# Design review: an antibody Fv against MIP18 family-like domain-containing protein

The target is MIP18 family-like domain-containing protein.

Target sequence: MSSLEDNIVKAIQKVYDPEIPVNIYELGLIYDIKIKDDGDVDIDMTLTSPFCPVAGTLPKEVAARVSEVEGVKKANVELVFEPAWSIDLMSDEAKLELNMTDNFSV

Starting Fv, numbered sequentially along each chain: VH: QVQLVQSGAEVKKPGASVKVSCKAFGYIFTDYSIHWVRQAPGQGLEWVGWIFPLYIISNYAQKFQGRVTMTRDTSISTAYMELSRLRSDDTAVYYCARNLEGWPASAIWGQGTMVTVSS VL: DIQMTQSPSSVSASVGDRVTIACRASESVDTGFNWYQQRPGKAPQLLIYAASNLHSGVPSRFSGSGSGTDFTLTINSLQPEDFATYYCQQSLGPRHTFGGGTKLEIK

Co-folded model of the target and the binder:
């Protein structure tokens, strides 16, 4: 990772999901980060559910934090739901921190 | 109307287990974590843990690891907290609470369940 | 785990007074910080979230400030219904912590 990309990831790691309070990078909510030549940054992110209560707030927090990174001109965040998020996208560190089961029936 | 309704008071002997229920009304149960908080008589609030009911994901305060289990039944919009190997200092009112929309703060509280542990 | 130290443990004040309650986190919690009010015999109620935002229905005489480690709750012009115990809480990350509480007695 470039030093700019490292700093963008660090900024994203300050953002937490309020219902699974793990930072959203470790939660696996970031699908893509594109750093353009003009200093614009495009981020594709998802939510744990399409109907998640934070759909209106979490992308704005990500955009705000990434826009504060030196070398970033503008941060654009798009919600995407394909592929759907699953618990398998969480980092190994996040999985060890939480109590989880593989029960796929209710 | 959004509300959480808890099971009734329990009296238990040391060494037993208790399972408290928390039934949710008026919102989509799987959209919000349920937090459990207890309060011993005359004492402050003590966070026990949370469960996110869309998946079976939870985390517990370190002092309760190995003794507490949080589960849920999405078909009846109900969360559960089970505390095992009870001792007298587990006597407390146990509350369930739901987060505020978009922030991890307990905005909606159940009425509390008194659990008394006595020999 | 993050410790929350709340002071004072109790305060006695008159109707109309201004009261300030302090809470200190053992490490930075940014604005992952909330205040609760608990009246005798009742469940706690959310008062302030994210350090400074009033929860719906909370009177404007309540205010919160701070970020990082040092937070305050201020009650301007105390009313008789403000007799209660107040708790701070950090809610950054997966494990939360309450402060020890401040009992406010109206004299």
């Amino acid at each position: 990772m470039s030093s700019l990309e490292d700093n963008i990831v660090k900024a994203i790691q300050k953002v937490y999901d309020p219902e699974i309070p793990v930072n959203i990078y470790e939660l696996g909510l970031i699908y893509d980060i594109k750093i353009k030549d003009d200093g614009d940054v495009d981020i594709d992110m998802t939510l744990t559910s399409p109907f998640c209560p934070v759909a209106g707030t979490l992308p704005k927090e990500v955009a705000a934090r990434v826009s504060e990174v030196e070398g970033v001109k503008k941060a654009n965040v798009e919600l995407v739901f394909e592929p759907a998020w699953s618990i398998d996208l969480m980092s190994d560190e996040a999985k060890l921190e939480l109590n989880m089961t593989d029960n796929f029936s209710v | 109307q959004v509300q959480l309704v808890q099971s009734g008071a329990e009296v238990k002997k040391p060494g037993a287990s208790v399972k408290v229920s928390c039934k949710a009304f008026g919102y989509i149960f799987t959209d919000y974590s349920i937090h459990w908080v207890r309060q011993a008589p005359g004492q402050g609030l003590e966070w026990v843990g949370w469960i996110f009911p869309l998946y079976i994901i939870s985390n517990y305060a370190q002092k309760f690891q190995g003794r507490v289990t949080m589960t849920r039944d999405t078909s009846i919009s109900t969360a559960y907290m089970e505390l095992s190997r009870l001792r007298s200092d587990d006597t407390a009112v146990y509350y369930c609470a739901r987060n505020l929309e978009g922030w991890p703060a307990s905005a909606i509280w159940g009425q509390g369940t008194m659990v008394t542990v006595s020999s | 785990d993050i410790q929350m130290t709340q002071s004072p443990s109790s305060v006695s004040a008159s109707v109309g007074d201004r009261v300030t309650i302090a809470c200190r986190a053992s490490e930075s919690v940014d604005t992952g910080f909330n205040w609760y009010q608990q009246r005798p015999g009742k469940a706690p109620q959310l008062l302030i979230y994210a350090a400074s935002n009033l929860h719906s229905g909370v009177p404007s005489r309540f205010s919160g400030s701070g970020s990082g480690t040092d937070f305050t709750l201020t009650i301007n012009s105390l009313q008789p219904e403000d007799f209660a115990t107040y708790y701070c809480q950090q809610s950054l990350g997966p494990r939360h912590t309450f402060g020890g509480g401040t009992k406010l007695e109206i004299k």

The structures and binding effects described here are plausible, but all are predicted rather than measured.

## Round 1: light L92V

Light Leu92, in CDR-L3, rests against target Tyr16, and L92V shortens it by a carbon. Predicted binding is about the same, so the starting design remains the baseline. Valine has no steady contact with the target, and the contacts of heavy Asp31 with target Pro53 and light Pro94 with target Glu97 also lapse. These interactions appear to contribute little.

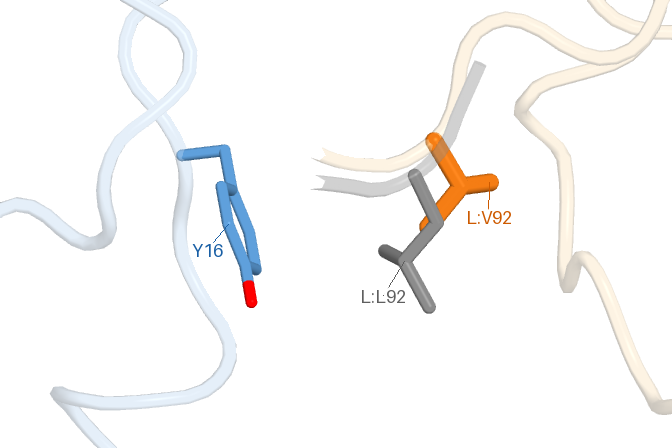
Light L92V is shown with the old side chain in gray, the new one in orange and target Tyr16 in blue. In every panel, a dashed line is a polar contact in that particular model; the description keeps to bonds found in a majority of the models.

## Round 2: heavy F52I

Heavy Phe52, in CDR-H2, lies against target Glu19 and Ile20. F52I exchanges its ring for a branched aliphatic group. Predicted binding is far weaker, and the mutation is dropped. The model cannot place this variant confidently. Since both residues are hydrophobic, the ring's broad, flat shape is probably what matters.

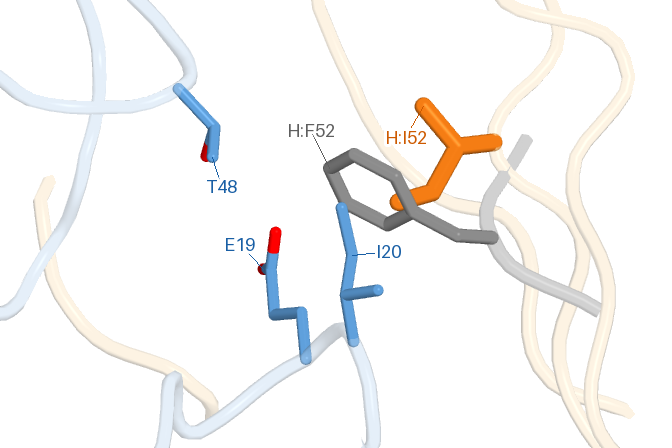
Heavy F52I is shown with target Glu19, Ile20 and Thr48.

## Round 3: heavy P104W

Heavy Pro104, in CDR-H3, sits against target Pro18, and P104W replaces it with a large aromatic residue. The variant is predicted to bind far worse, so proline stays. No reliable pose emerges. Tryptophan may be too bulky here, or the loop may depend on proline's rigid backbone.

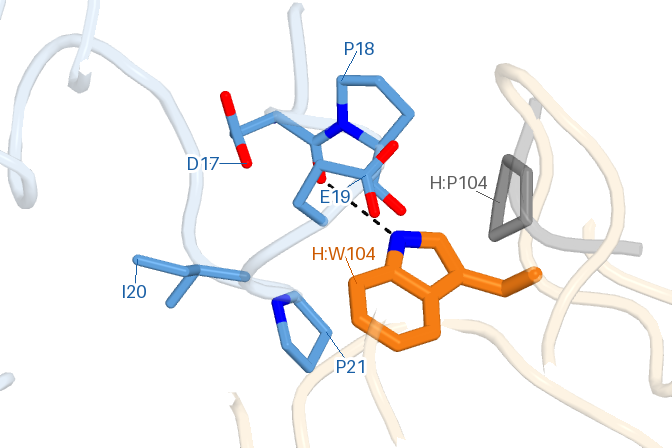
Heavy P104W appears beside the target stretch from Asp17 to Pro21.

## Round 4: heavy I56M

Heavy Ile56, in CDR-H2, touches target Asn103. I56M substitutes a longer, more flexible hydrophobic side chain. Predicted binding is essentially unchanged, and the baseline stands. Methionine only grazes target Asn99, Met100 and Thr101, which suggests that its extra reach finds no pocket to fill.

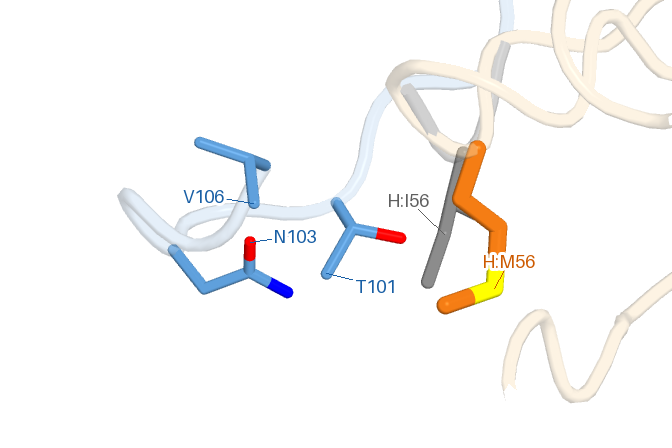
Heavy I56M is drawn with target Thr101, Asn103 and Val106.

## Round 5: heavy I56G

I56G removes the heavy Ile56 side chain that touches target Asn103. The mutation is predicted to improve binding and enters the baseline.

The backbone of heavy Gly56 hydrogen-bonds to both the backbone and the side chain of target Thr101. Next door, heavy Tyr55 gains a hydrogen bond to the backbone of target Thr48, while the contacts of heavy Tyr32 with target Pro53 and light Pro94 with target Glu97 are lost. Glycine's small size and backbone freedom probably allow a closer approach than isoleucine or methionine does.

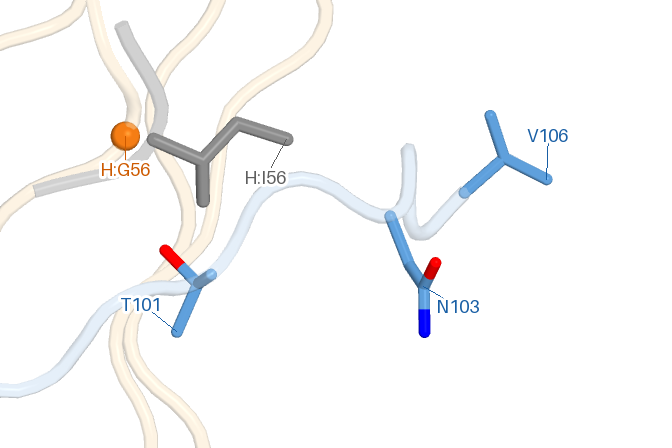
Heavy I56G is drawn with target Thr101, Asn103 and Val106.

## Round 6: heavy W103Y

Heavy Trp103, in CDR-H3, just brushes target Pro18, and W103Y gives it a smaller ring. By the model, the variant is about as likely to bind, and tryptophan is retained. Tyrosine makes the same glancing contact, so neither ring seems to supply much of the interface.

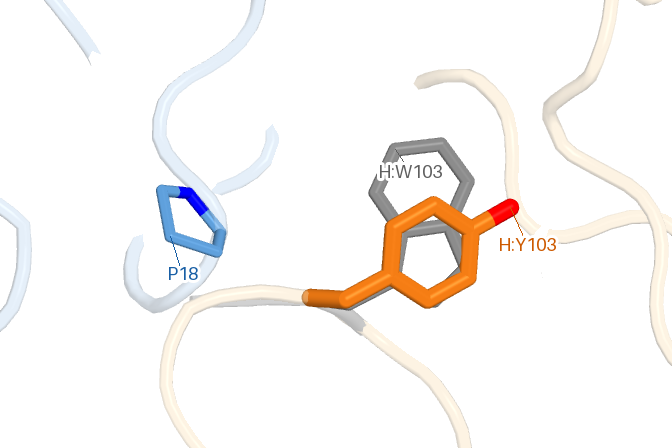
Heavy W103Y is shown beside target Pro18.

## Round 7: heavy E101K

Heavy Glu101, in CDR-H3, leans on target Pro53. E101K reverses its charge. Predicted binding holds level, and the baseline keeps glutamate. Lysine still meets target Pro53, and heavy Tyr32 regains contact with that proline. The interaction likely relies on the methylene groups that glutamate and lysine share, with charge playing little part.

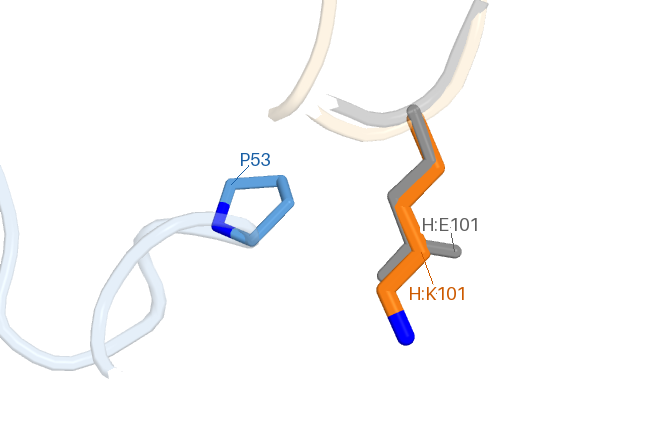
Heavy E101K is shown beside target Pro53.

## Round 8: heavy I57A

Heavy Ile57, in CDR-H2, nestles among target Ile20, Ile87 and Leu98. I57A trims it to a methyl group. The variant is predicted to bind worse and is set aside. Alanine contacts only target Met100, and is probably too small to cover the hydrophobic patch that isoleucine buries.

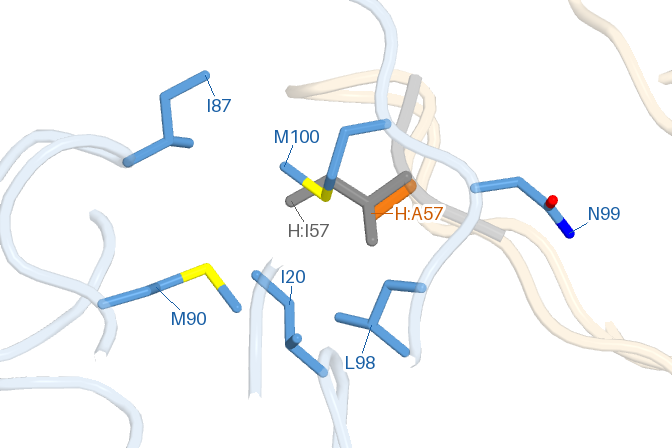
Heavy I57A appears among target Ile20, Ile87, Met90, Leu98, Asn99 and Met100.

## Round 9: heavy S33K

Heavy Ser33, in CDR-H1, sits against target Glu19, with hydrogen bonds involving the backbone and side chain of each. S33K introduces a long, positively charged residue. It is predicted to impair binding severely, so serine stays. The model finds no convincing bound arrangement. Although lysine complements glutamate in charge, it probably cannot fit where the small hydroxyl bonds at close range.

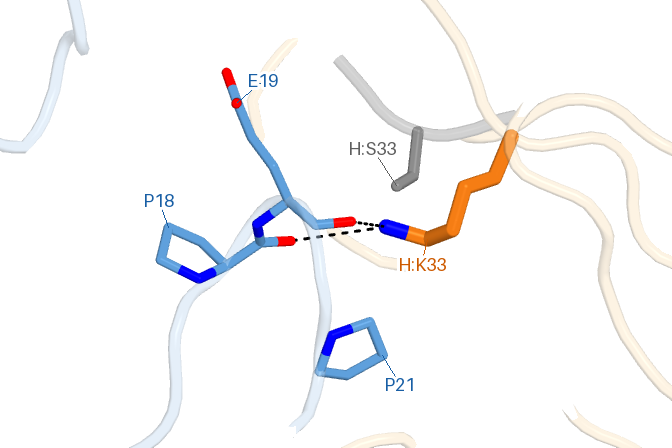
Heavy S33K is drawn with target Pro18, Glu19 and Pro21.

## Round 10: heavy E101T

E101T puts a short, neutral side chain where heavy Glu101 meets target Pro53. Predicted binding is far weaker, and the baseline is unchanged. There is no dependable pose from which to read new contacts. Because lysine is tolerated, losing the negative charge is an unlikely cause. Threonine may lack the reach, or its branching next to the backbone may distort CDR-H3.

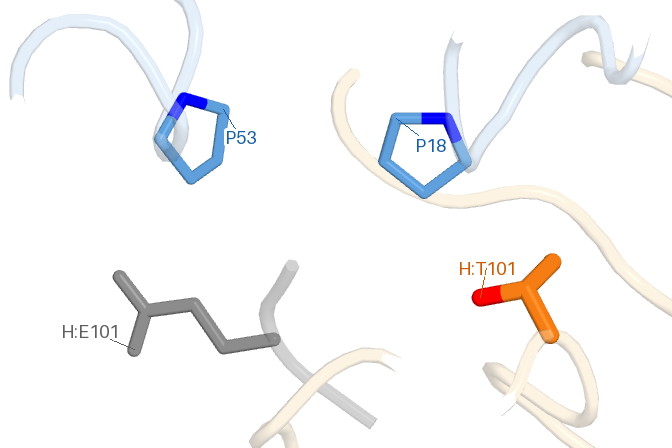
Heavy E101T is laid onto the baseline's pose, with target Pro18 and Pro53.

## Round 11: heavy S33I

S33I replaces heavy Ser33, the hydrogen-bond partner of target Glu19, with a branched hydrophobic residue. By the model, this variant is far less likely to bind, and it is discarded. Its position on the target is uncertain. Isoleucine and lysine both add bulk and remove the hydroxyl, so either change could explain the two results.

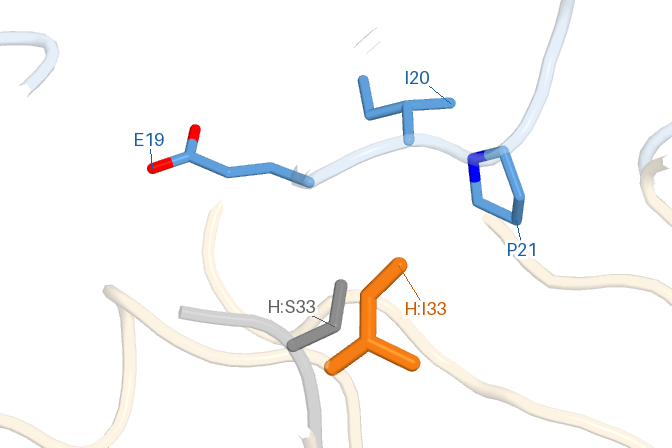
Heavy S33I is drawn with target Glu19, Ile20 and Pro21.

## Round 12: heavy S58I

Heavy Ser58, in CDR-H2, hydrogen-bonds through its backbone to target Asn99. S58I makes the side chain larger and nonpolar. Predicted binding is much the same, and serine is kept. Isoleucine merely skims target Leu98, the hydrogen bonds disappear, and heavy Tyr60 loses contact with target Asn99. The contacts do not explain why these losses cost so little.

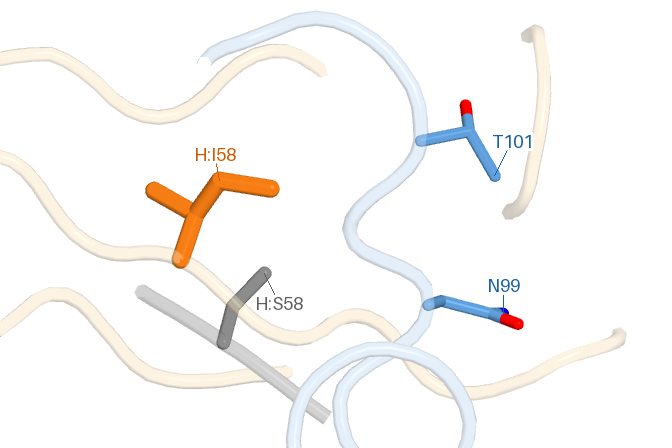
Heavy S58I is shown with target Asn99 and Thr101.

## Round 13: light G32Y

Light Gly32, in CDR-L1, has no consistent contact with the target, and G32Y adds a phenol side chain. Predicted binding is stronger, and the mutation joins heavy I56G in the baseline. The new tyrosine lies against target Tyr16 and hydrogen-bonds to its backbone. It probably helps by covering unused surface while anchoring its hydroxyl.

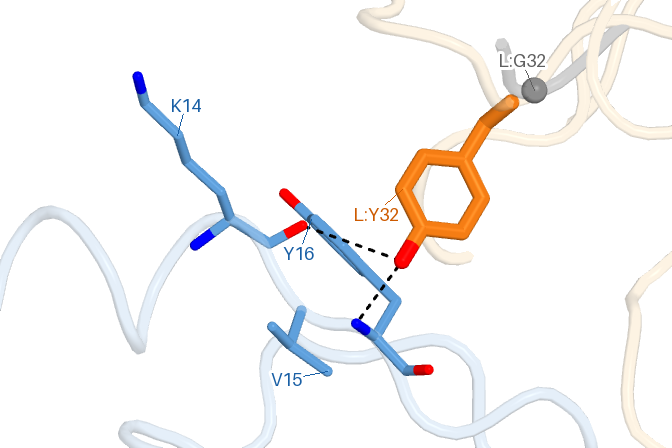
Light G32Y appears with target Lys14, Val15 and Tyr16.

## Round 14: light H96F

Light His96, in CDR-L3, makes only marginal contact with target Pro21. H96F swaps its polar ring for a slightly larger, nonpolar one. The variant is predicted to bind far better and becomes the baseline. Phenylalanine settles against target Pro21. Aromatic faces pair well with proline rings, and phenylalanine is likely easier to bury than histidine, whose nitrogens need hydrogen-bond partners.

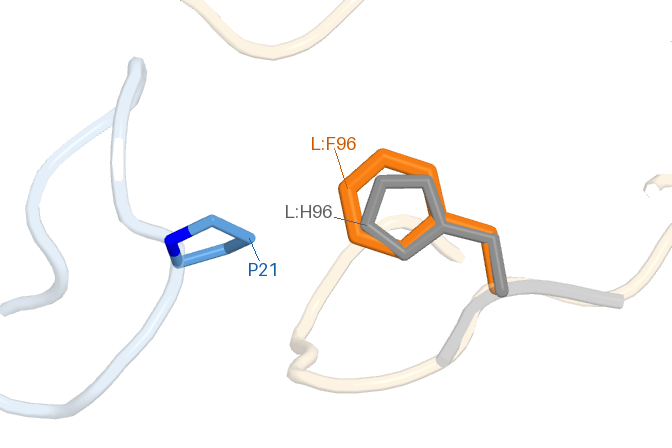
Light H96F is shown beside target Pro21.

## Round 15: light G93V

Light Gly93, in CDR-L3, lightly touches target Tyr16 and Pro21. G93V adds a branched side chain. The mutation is predicted to impair binding greatly, so glycine remains. Valine only brushes target Pro21, and the baseline's salt bridge between light Arg95 and target Glu97 is lost. The loop may need glycine to adopt the shape that positions its other residues.

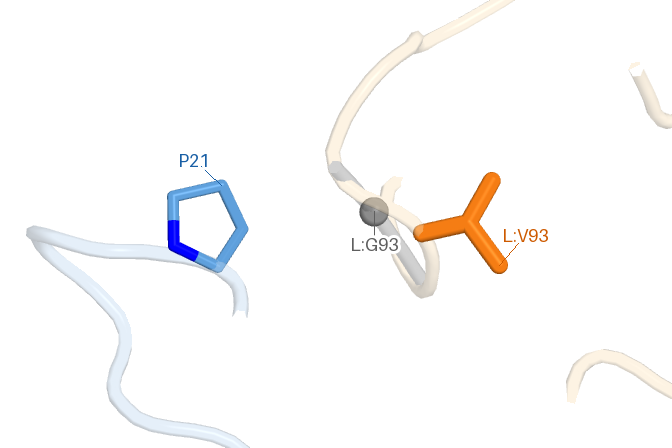
Light G93V is shown beside target Pro21.

## Round 16: light F96Y

Light Phe96 rests on target Pro21, and F96Y adds a hydroxyl to its ring. Predicted binding is much weaker, and phenylalanine stays. Tyrosine keeps the proline contact, while heavy Ile57 gains contact with target Ile20 and loses it with target Leu98. These shifts hardly explain so large a drop. Burying an unpaired polar group may be the cause, which would also fit the weaker prediction for histidine.

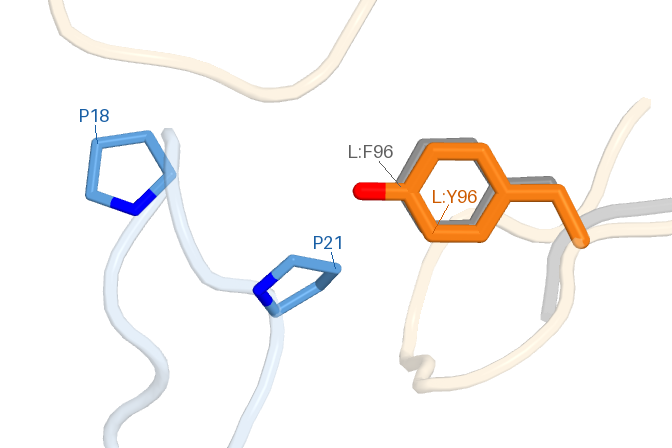
Light F96Y is drawn with target Pro18 and Pro21.

## Round 17: heavy I57F

In the current baseline, heavy Ile57 contacts target Ile87, Leu98 and Met100. I57F enlarges it to an aromatic residue. Predicted binding is comparable, so isoleucine is retained.

Phenylalanine keeps those partners and adds target Ile20 and Met90, and heavy Asn99 gains packing against target Glu19. However, heavy Tyr55 no longer rests on target Ile87, nor heavy Asn59 on target Leu98. The larger ring may simply take over surface that its neighbours otherwise cover.

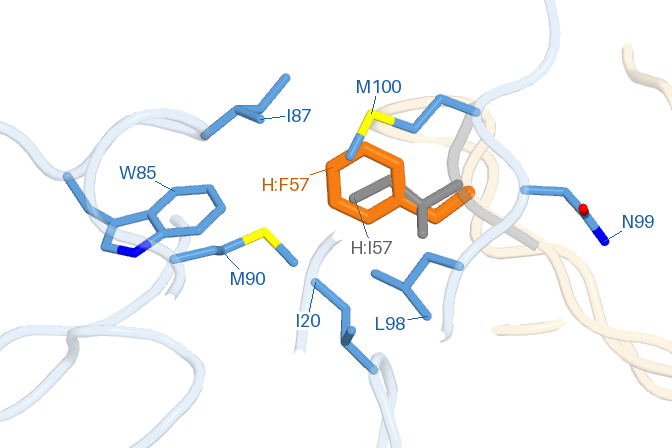
Heavy I57F appears among target Ile20, Trp85, Ile87, Met90, Leu98, Asn99 and Met100.

## The resulting design

The best design overall carries heavy I56G, light G32Y and light H96F. It is predicted to bind far better than the starting Fv, and its interface is modelled with confidence.

Final sequence: VH: QVQLVQSGAEVKKPGASVKVSCKAFGYIFTDYSIHWVRQAPGQGLEWVGWIFPLYGISNYAQKFQGRVTMTRDTSISTAYMELSRLRSDDTAVYYCARNLEGWPASAIWGQGTMVTVSS VL: DIQMTQSPSSVSASVGDRVTIACRASESVDTYFNWYQQRPGKAPQLLIYAASNLHSGVPSRFSGSGSGTDFTLTINSLQPEDFATYYCQQSLGPRFTFGGGTKLEIK

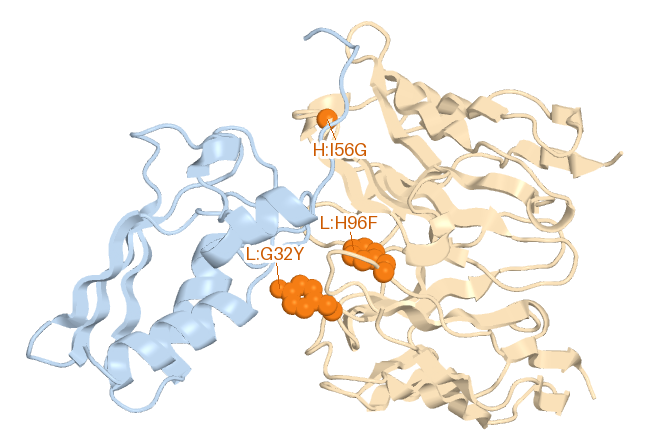
The whole final complex shows the target in pale blue, the binder in pale orange and the side chains that differ from the start as orange spheres.

## What this target wants from a binder

The predictions favor a close fit around the target loop from Tyr16 to Pro21. Target Glu19 takes hydrogen bonds from small, polar heavy Ser33 and from heavy Asn99, while the aromatic rings of heavy Trp50 and Phe52 cover target Glu19 through Pro21. Compact heavy Pro104 suits target Pro18, nonpolar light Phe96 suits target Pro21, and light Tyr32 offers target Tyr16 both packing and a hydrogen bond.

In CDR-H2, they favor glycine at heavy 56 for backbone pairing with target Thr101, and a substantial hydrophobic residue, isoleucine or phenylalanine, at heavy 57 against target Ile87, Leu98 and Met100. Beside target Pro53, heavy 101 accepts a long side chain of either charge. Salt bridges join light Asp30 to target Arg65 and light Arg95 to target Glu97, though neither is tested alone. Light 92, heavy 58 and heavy 103 each tolerate the one substitution tried.

The predictions argue against bulk at heavy 33, heavy 104 or light 93, against losing the ring at heavy 52, against short side chains at heavy 57 or heavy 101, and against a polar ring at light 96.